The target was a DUF982 domain-containing protein from Paracoccaceae, with the sequence: MEDQATGLRTIRPVAYQETDNRFRIVSDANGMGKALIEHCDFFDTNYLRAARSCIAFAEGNATPEKVRADFIQALMSAGVFVREG

The starting design was an antibody Fv: VH: QVQLQQSGPRLVRPSQTLSLTCAISGDSISNARAVWSWIRQSPSRGLEWLGYTYYRGRWYNDYAVSVKSRITVNPDTSRNQFTLQLNSVTPEDTALYYCARMGLEGVLSLIPFIAYWGQGTLVTVSS VL: QSALTQPASVSGSPGQSITISCTGTSSNIGGGQFVNWYQQHPDKAPKVLLYEDSKRASGVSSRFSGSKSGNTASLTISGLQAEDQADYHCSSYASSGQLVFGGGTKLTVL

The site combined a helical surface of the target, including Ile37, Ala51 and Ile55, with a loop running from Cys40 to Phe43. Heavy-chain CDR-H3 lay against both, CDR-H2 made hydrogen bonds in and beside the loop, and side chains from both antibody chains gathered around target Phe43. Residues are numbered sequentially along each chain. Every structure and binding effect described here was predicted by computation, and none was measured.

The first mutant, heavy-chain Tyr52Phe, was flagged for a predicted loss of affinity against the starting design. Both rings packed against target Phe43 from CDR-H2, but removal of the hydroxyl was accompanied by loss of the contact between heavy-chain Ile111 and target Ala51. The local contacts offered no clear cause, and the starting sequence remained the working design.

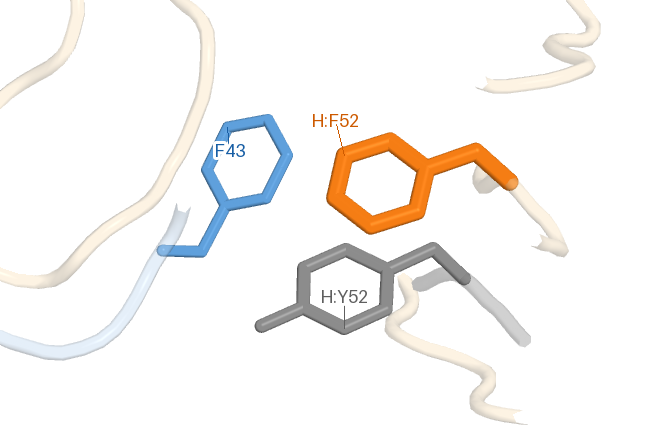
Heavy-chain Tyr52Phe is shown beside target Phe43, with the old side chain gray, the new one orange and the target blue. Dashes in these pictures mark polar contacts in a single prediction; the text counts only contacts that most of the models share.

The predicted affinity of heavy-chain Arg56Lys, set against the working design, came out ahead. In CDR-H2, arginine had hydrogen-bonded to the backbone of target Ile37, Glu38 and Cys40 while resting against Phe42. Lysine kept all but the Glu38 bond. Its compact charged tip may have suited the backbone carbonyls at this helix end better than the broad guanidinium group did. The change was carried forward.

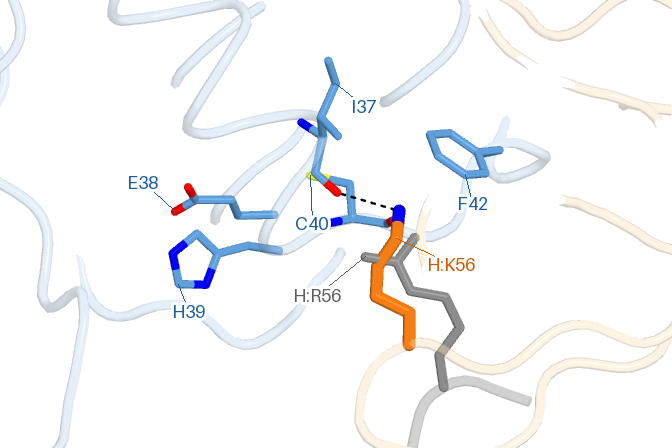
Heavy-chain Arg56Lys is shown with target Ile37, Glu38, Cys40 and Phe42.

Following heavy-chain Tyr54Ile, also in CDR-H2, the complex showed improved binding in the prediction. Tyrosine had hydrogen-bonded to target Asp41 and the Phe42 backbone and packed against Phe42 and Phe43, whereas isoleucine simply lay against Asp41 and Phe42. Heavy-chain Tyr52 now bonded to target Asp41, and heavy-chain Arg33 and Trp49 reached target Ile37 and Phe43, respectively. Heavy-chain Ile111 lost its packing against target Leu48 and Ala51, and light-chain Lys55 its salt bridge to target Glu59. The smaller side chain probably let the target loop settle differently among its neighbors. Ile54 joined the working design.

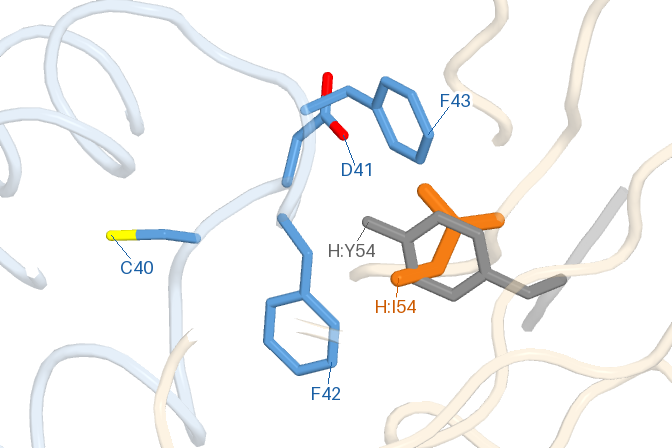
Heavy-chain Tyr54Ile is shown against the target loop from Cys40 to Phe43.

Heavy-chain Ala32Ser was flagged as making little difference to predicted affinity. Alanine and serine alike only grazed target Phe42 from CDR-H1, and the added hydroxyl found no steady partner on the target. Alanine stayed.

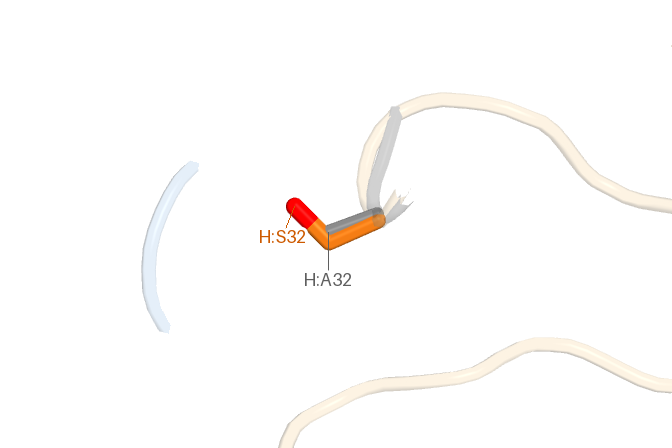
Heavy-chain Ala32Ser is shown, with no target residue near enough to draw.

The computed affinity of heavy-chain Ala32Val came out about even with the working design. The larger side chain brushed target Ile37 as well as Phe42 but packed firmly against neither, suggesting that the position lay too far out to matter much. Valine was not adopted.

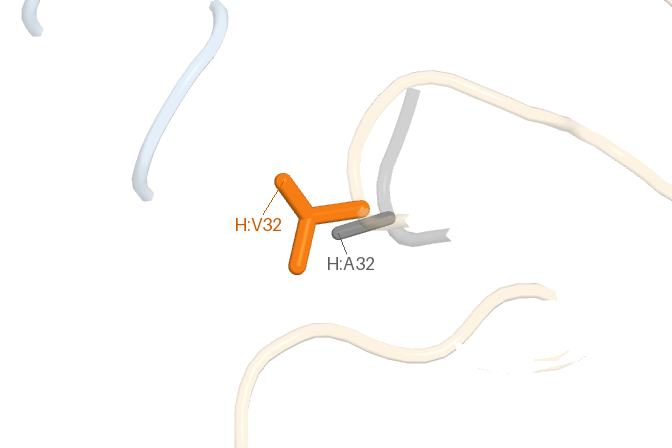
Heavy-chain Ala32Val appears without target residues, none being close enough to draw.

Following light-chain Leu99Phe, in CDR-L3, the modelled complex showed impaired binding. Phenylalanine met target Phe43 as leucine had, but heavy-chain Leu108 and Leu110 lost contact with target Ala29 and Cys54, respectively. A rigid, bulkier ring may have fitted poorly beside Phe43 and shifted the target. Leucine was retained.

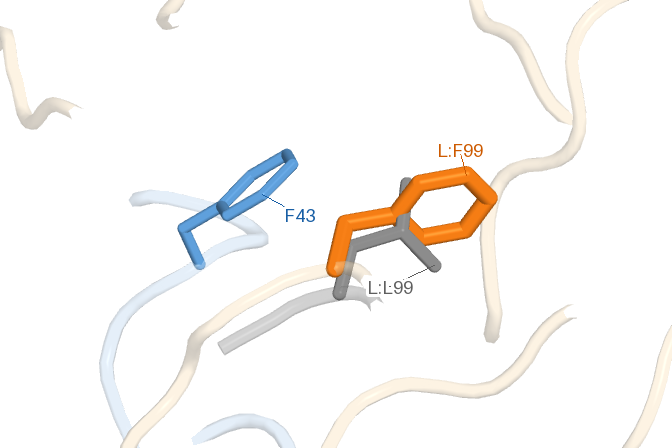
Light-chain Leu99Phe is shown next to target Phe43.

The prediction marked heavy-chain Leu108Ile as roughly neutral for affinity. Leucine had rested on target Ala29 from CDR-H3, while isoleucine made no lasting target contact, and heavy-chain Leu110 also parted from target Cys54. The same contacts had vanished with light-chain Leu99Phe, so their loss alone was unlikely to explain that earlier result. The working design was left as it was.

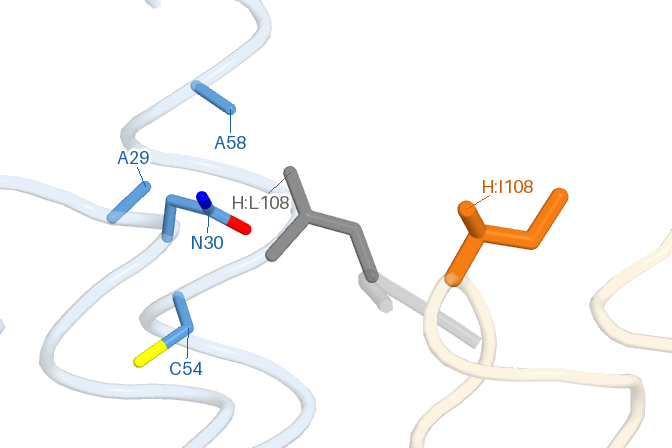
Heavy-chain Leu108Ile is shown with target Ala29, Asn30, Cys54 and Ala58.

Set against the working design, heavy-chain Arg33Tyr came out about level in predicted affinity. Tyrosine preserved this CDR-H1 position's contact with target Ile37 and added packing and a hydrogen bond to Glu38. The new bond may only have repaid the cost of displacing water and giving up a positive charge near the glutamate. Arginine was kept.

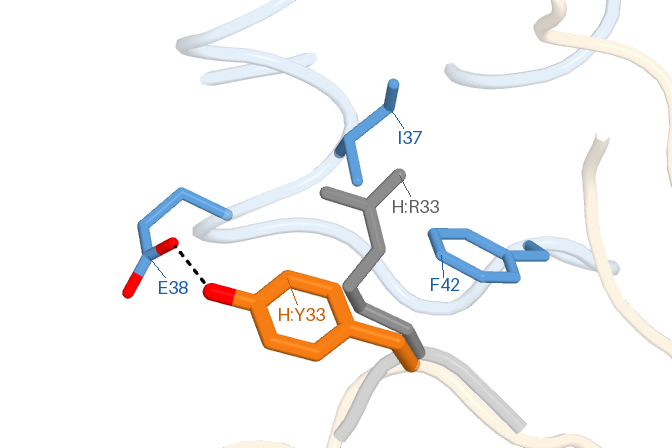
Heavy-chain Arg33Tyr is shown with target Ile37, Glu38 and Phe42.

Following heavy-chain Leu108Val, computed binding was essentially unchanged. Like isoleucine, valine gave up the contact with target Ala29, and heavy-chain Leu110 again left target Cys54. Both β-branched replacements thus suggested that these contacts contributed little. The change was set aside.

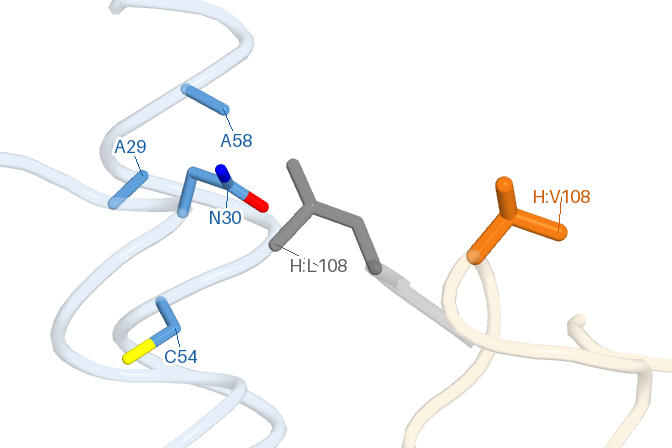
Heavy-chain Leu108Val is shown near target Ala29, Asn30, Cys54 and Ala58.

Heavy-chain Ile111Val, in CDR-H3, was flagged as having little expected effect on affinity. Isoleucine had only skimmed target Leu48, Ala51, Arg52 and Ile55, and valine held no steady contact. Heavy-chain Leu108 lost target Ala29, and heavy-chain Leu110 lost target Cys54 and Ile55. In apparent compensation, light-chain Phe34 gained packing against target Leu48 and Ala51, and the backbone of light-chain Gly32 hydrogen-bonded to target Arg52. Isoleucine remained.

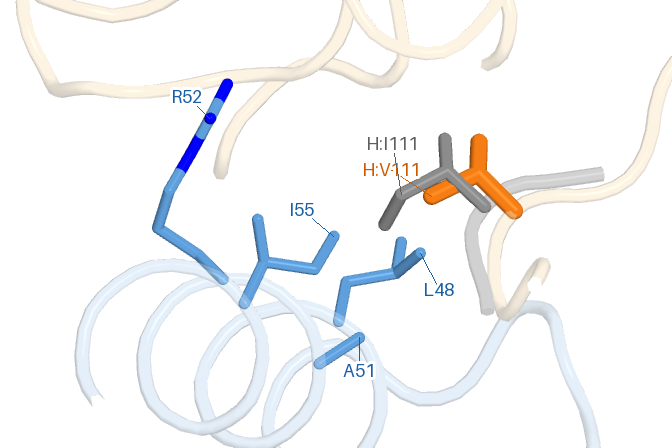
Heavy-chain Ile111Val is shown with target Leu48, Ala51, Arg52 and Ile55.

The predicted affinity of heavy-chain Tyr52Arg came out far behind that of the working design. Tyrosine by now hydrogen-bonded to target Asp41 and packed against both Asp41 and Phe43. Arginine kept only the Phe43 contact and, despite its charge, formed no salt bridge with the aspartate. Heavy-chain Trp49, Ile54 and Lys56 lost their packing against target Phe43, Asp41 and Cys40, respectively, although heavy-chain Pro112 gained contact with Phe43. Taken with the phenylalanine mutant, this suggested that both ring and hydroxyl mattered, and tyrosine stayed.

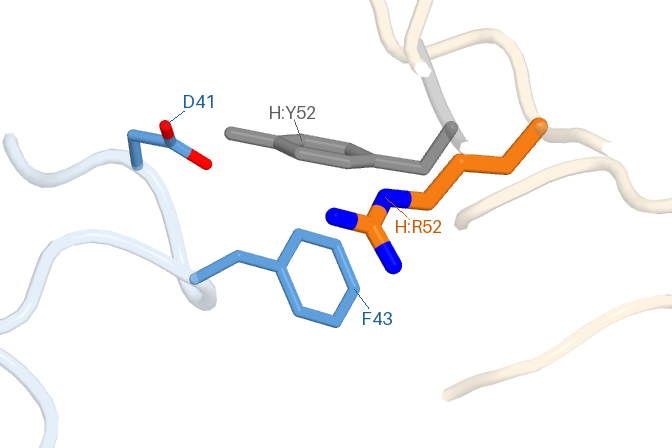
Heavy-chain Tyr52Arg is shown beside target Asp41 and Phe43.

Following heavy-chain Lys56Met, the complex showed greatly impaired binding in the prediction. Lysine had hydrogen-bonded to the backbone of target Ile37 and packed against Cys40 and Phe42. Methionine, similar in length but lacking the amino group, merely lay against Cys40 and Asp41. Heavy-chain Ile54, Tyr60 and Leu108 also lost target Phe42, Asp41 and Ala29, respectively. A charged hydrogen-bond donor, which both lysine and arginine supplied, probably anchored CDR-H2 here. Lysine was retained.

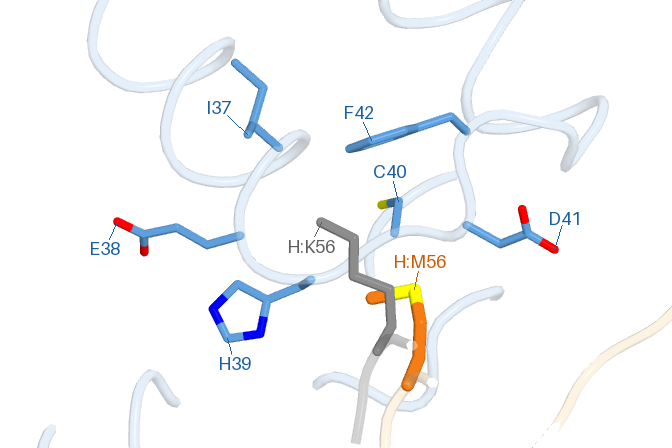
Heavy-chain Lys56Met is shown along target residues Ile37 to Phe42.

Light-chain Gln33Glu, in CDR-L1, registered as about neutral for predicted affinity. Glutamine had packed against target Arg52, whereas glutamate made only glancing contact with it. Placing opposite charges near each other did not produce a salt bridge, and the change was not kept.

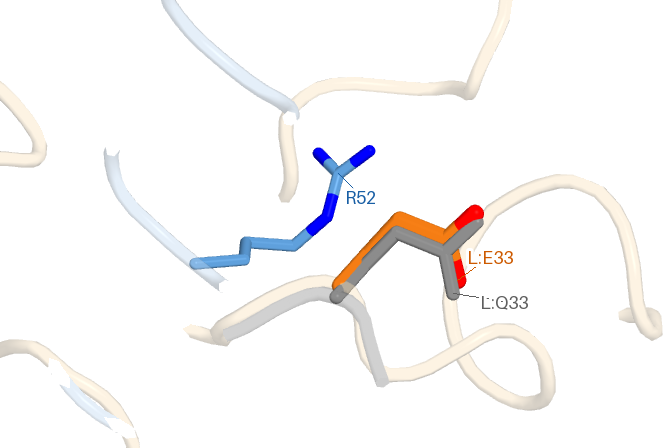
Light-chain Gln33Glu is shown next to target Arg52.

The modelled affinity of light-chain Leu99Val fell behind that of the working design. Valine still reached target Phe43, but heavy-chain Ile54 lost its packing against target Asp41. Since both a larger and a smaller replacement had fared worse, leucine seemed to offer the appropriate size and shape, and it remained.

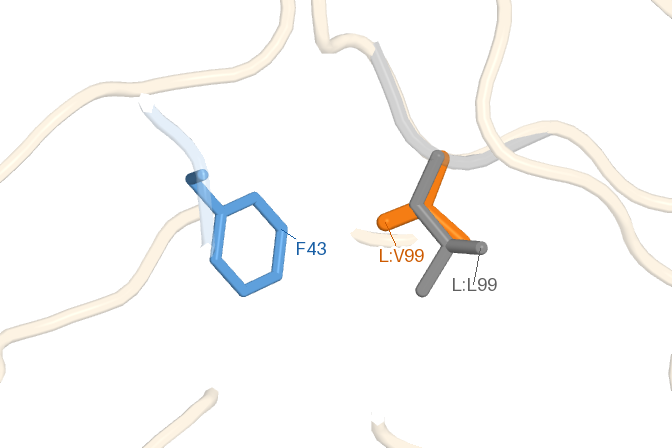
Light-chain Leu99Val is shown beside target Phe43.

Following heavy-chain Leu104Val, in CDR-H3, the complex was predicted to bind more tightly. Valine packed against target Ile37 and Phe42 just as leucine had, while heavy-chain Leu110 lost target Cys54 and Ile55 and heavy-chain Pro112 lost target Phe42. These contacts did not explain the gain, although a shorter, less flexible side chain may have filled the space with less strain. The change entered the working design.

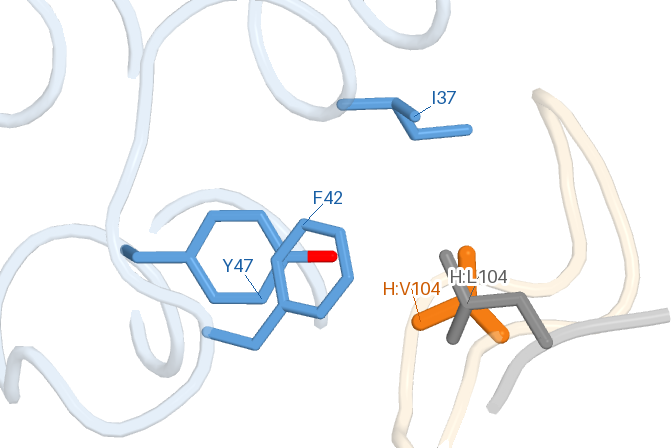
Heavy-chain Leu104Val is shown with target Ile37, Phe42 and Tyr47.

Heavy-chain Gly106Asp was flagged as leaving computed affinity about where it was. Either residue at this CDR-H3 position scarcely met target Ile37. Heavy-chain Leu110 regained target Cys54 without evident benefit, and glycine was kept.

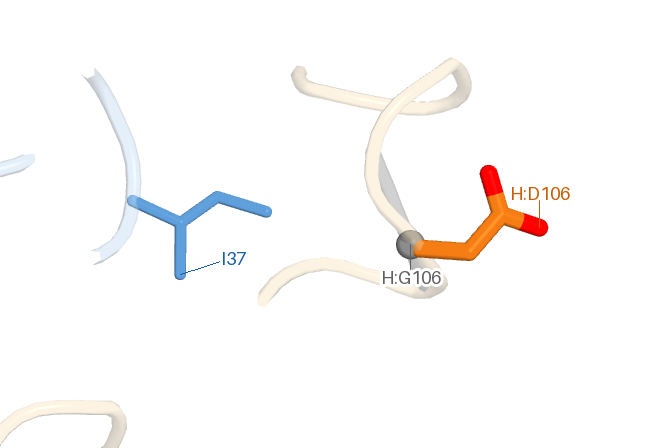
Heavy-chain Gly106Asp is shown near target Ile37.

The best design overall carried heavy-chain Tyr54Ile, Arg56Lys and Leu104Val. Its predicted binding was far better than that of the starting design, and its interface was modelled with confidence. Its sequence was: VH: QVQLQQSGPRLVRPSQTLSLTCAISGDSISNARAVWSWIRQSPSRGLEWLGYTIYKGRWYNDYAVSVKSRITVNPDTSRNQFTLQLNSVTPEDTALYYCARMGVEGVLSLIPFIAYWGQGTLVTVSS VL: QSALTQPASVSGSPGQSITISCTGTSSNIGGGQFVNWYQQHPDKAPKVLLYEDSKRASGVSSRFSGSKSGNTASLTISGLQAEDQADYHCSSYASSGQLVFGGGTKLTVL

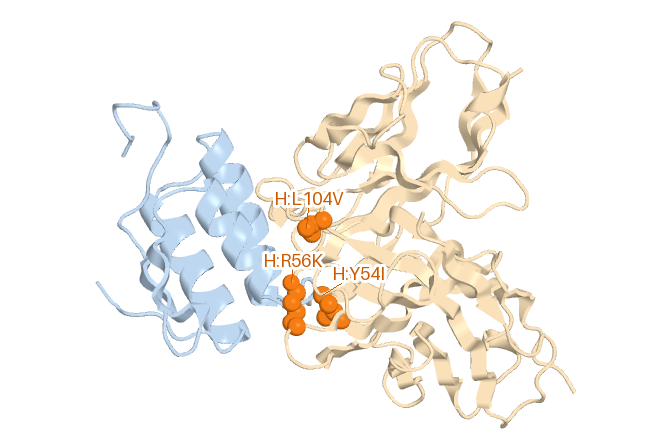
The whole final complex is shown with the target pale blue, the antibody pale orange and the side chains that differ from the start as orange spheres.

The predictions favored a binder fitted closely around target Ile37 and the loop from Cys40 to Phe43. On the heavy chain, this meant tyrosine at position 52, to pack against target Phe43 and bond to Asp41, and lysine at 56, to donate hydrogen bonds to the target backbone. Compact, branched hydrophobic residues were preferred beside target Phe42, namely isoleucine at heavy-chain 54 and valine at 104. Leucine suited light-chain 99, where it surrounded target Phe43 together with light-chain Tyr93 and heavy-chain Val35, Trp49 and Met102. Those neighbors were never varied, nor were heavy-chain Leu110 and light-chain Phe34 on the helical surface, so their preferences remained untested.

The predictions weighed most heavily against arginine at heavy-chain 52 and methionine at 56, and also against removing the hydroxyl of heavy-chain Tyr52 or resizing light-chain Leu99. The changes tried at heavy-chain 32, 33, 106, 108 and 111 and light-chain 33 made little difference. Fit and hydrogen bonding at the target loop appeared to matter more than extra contacts around it.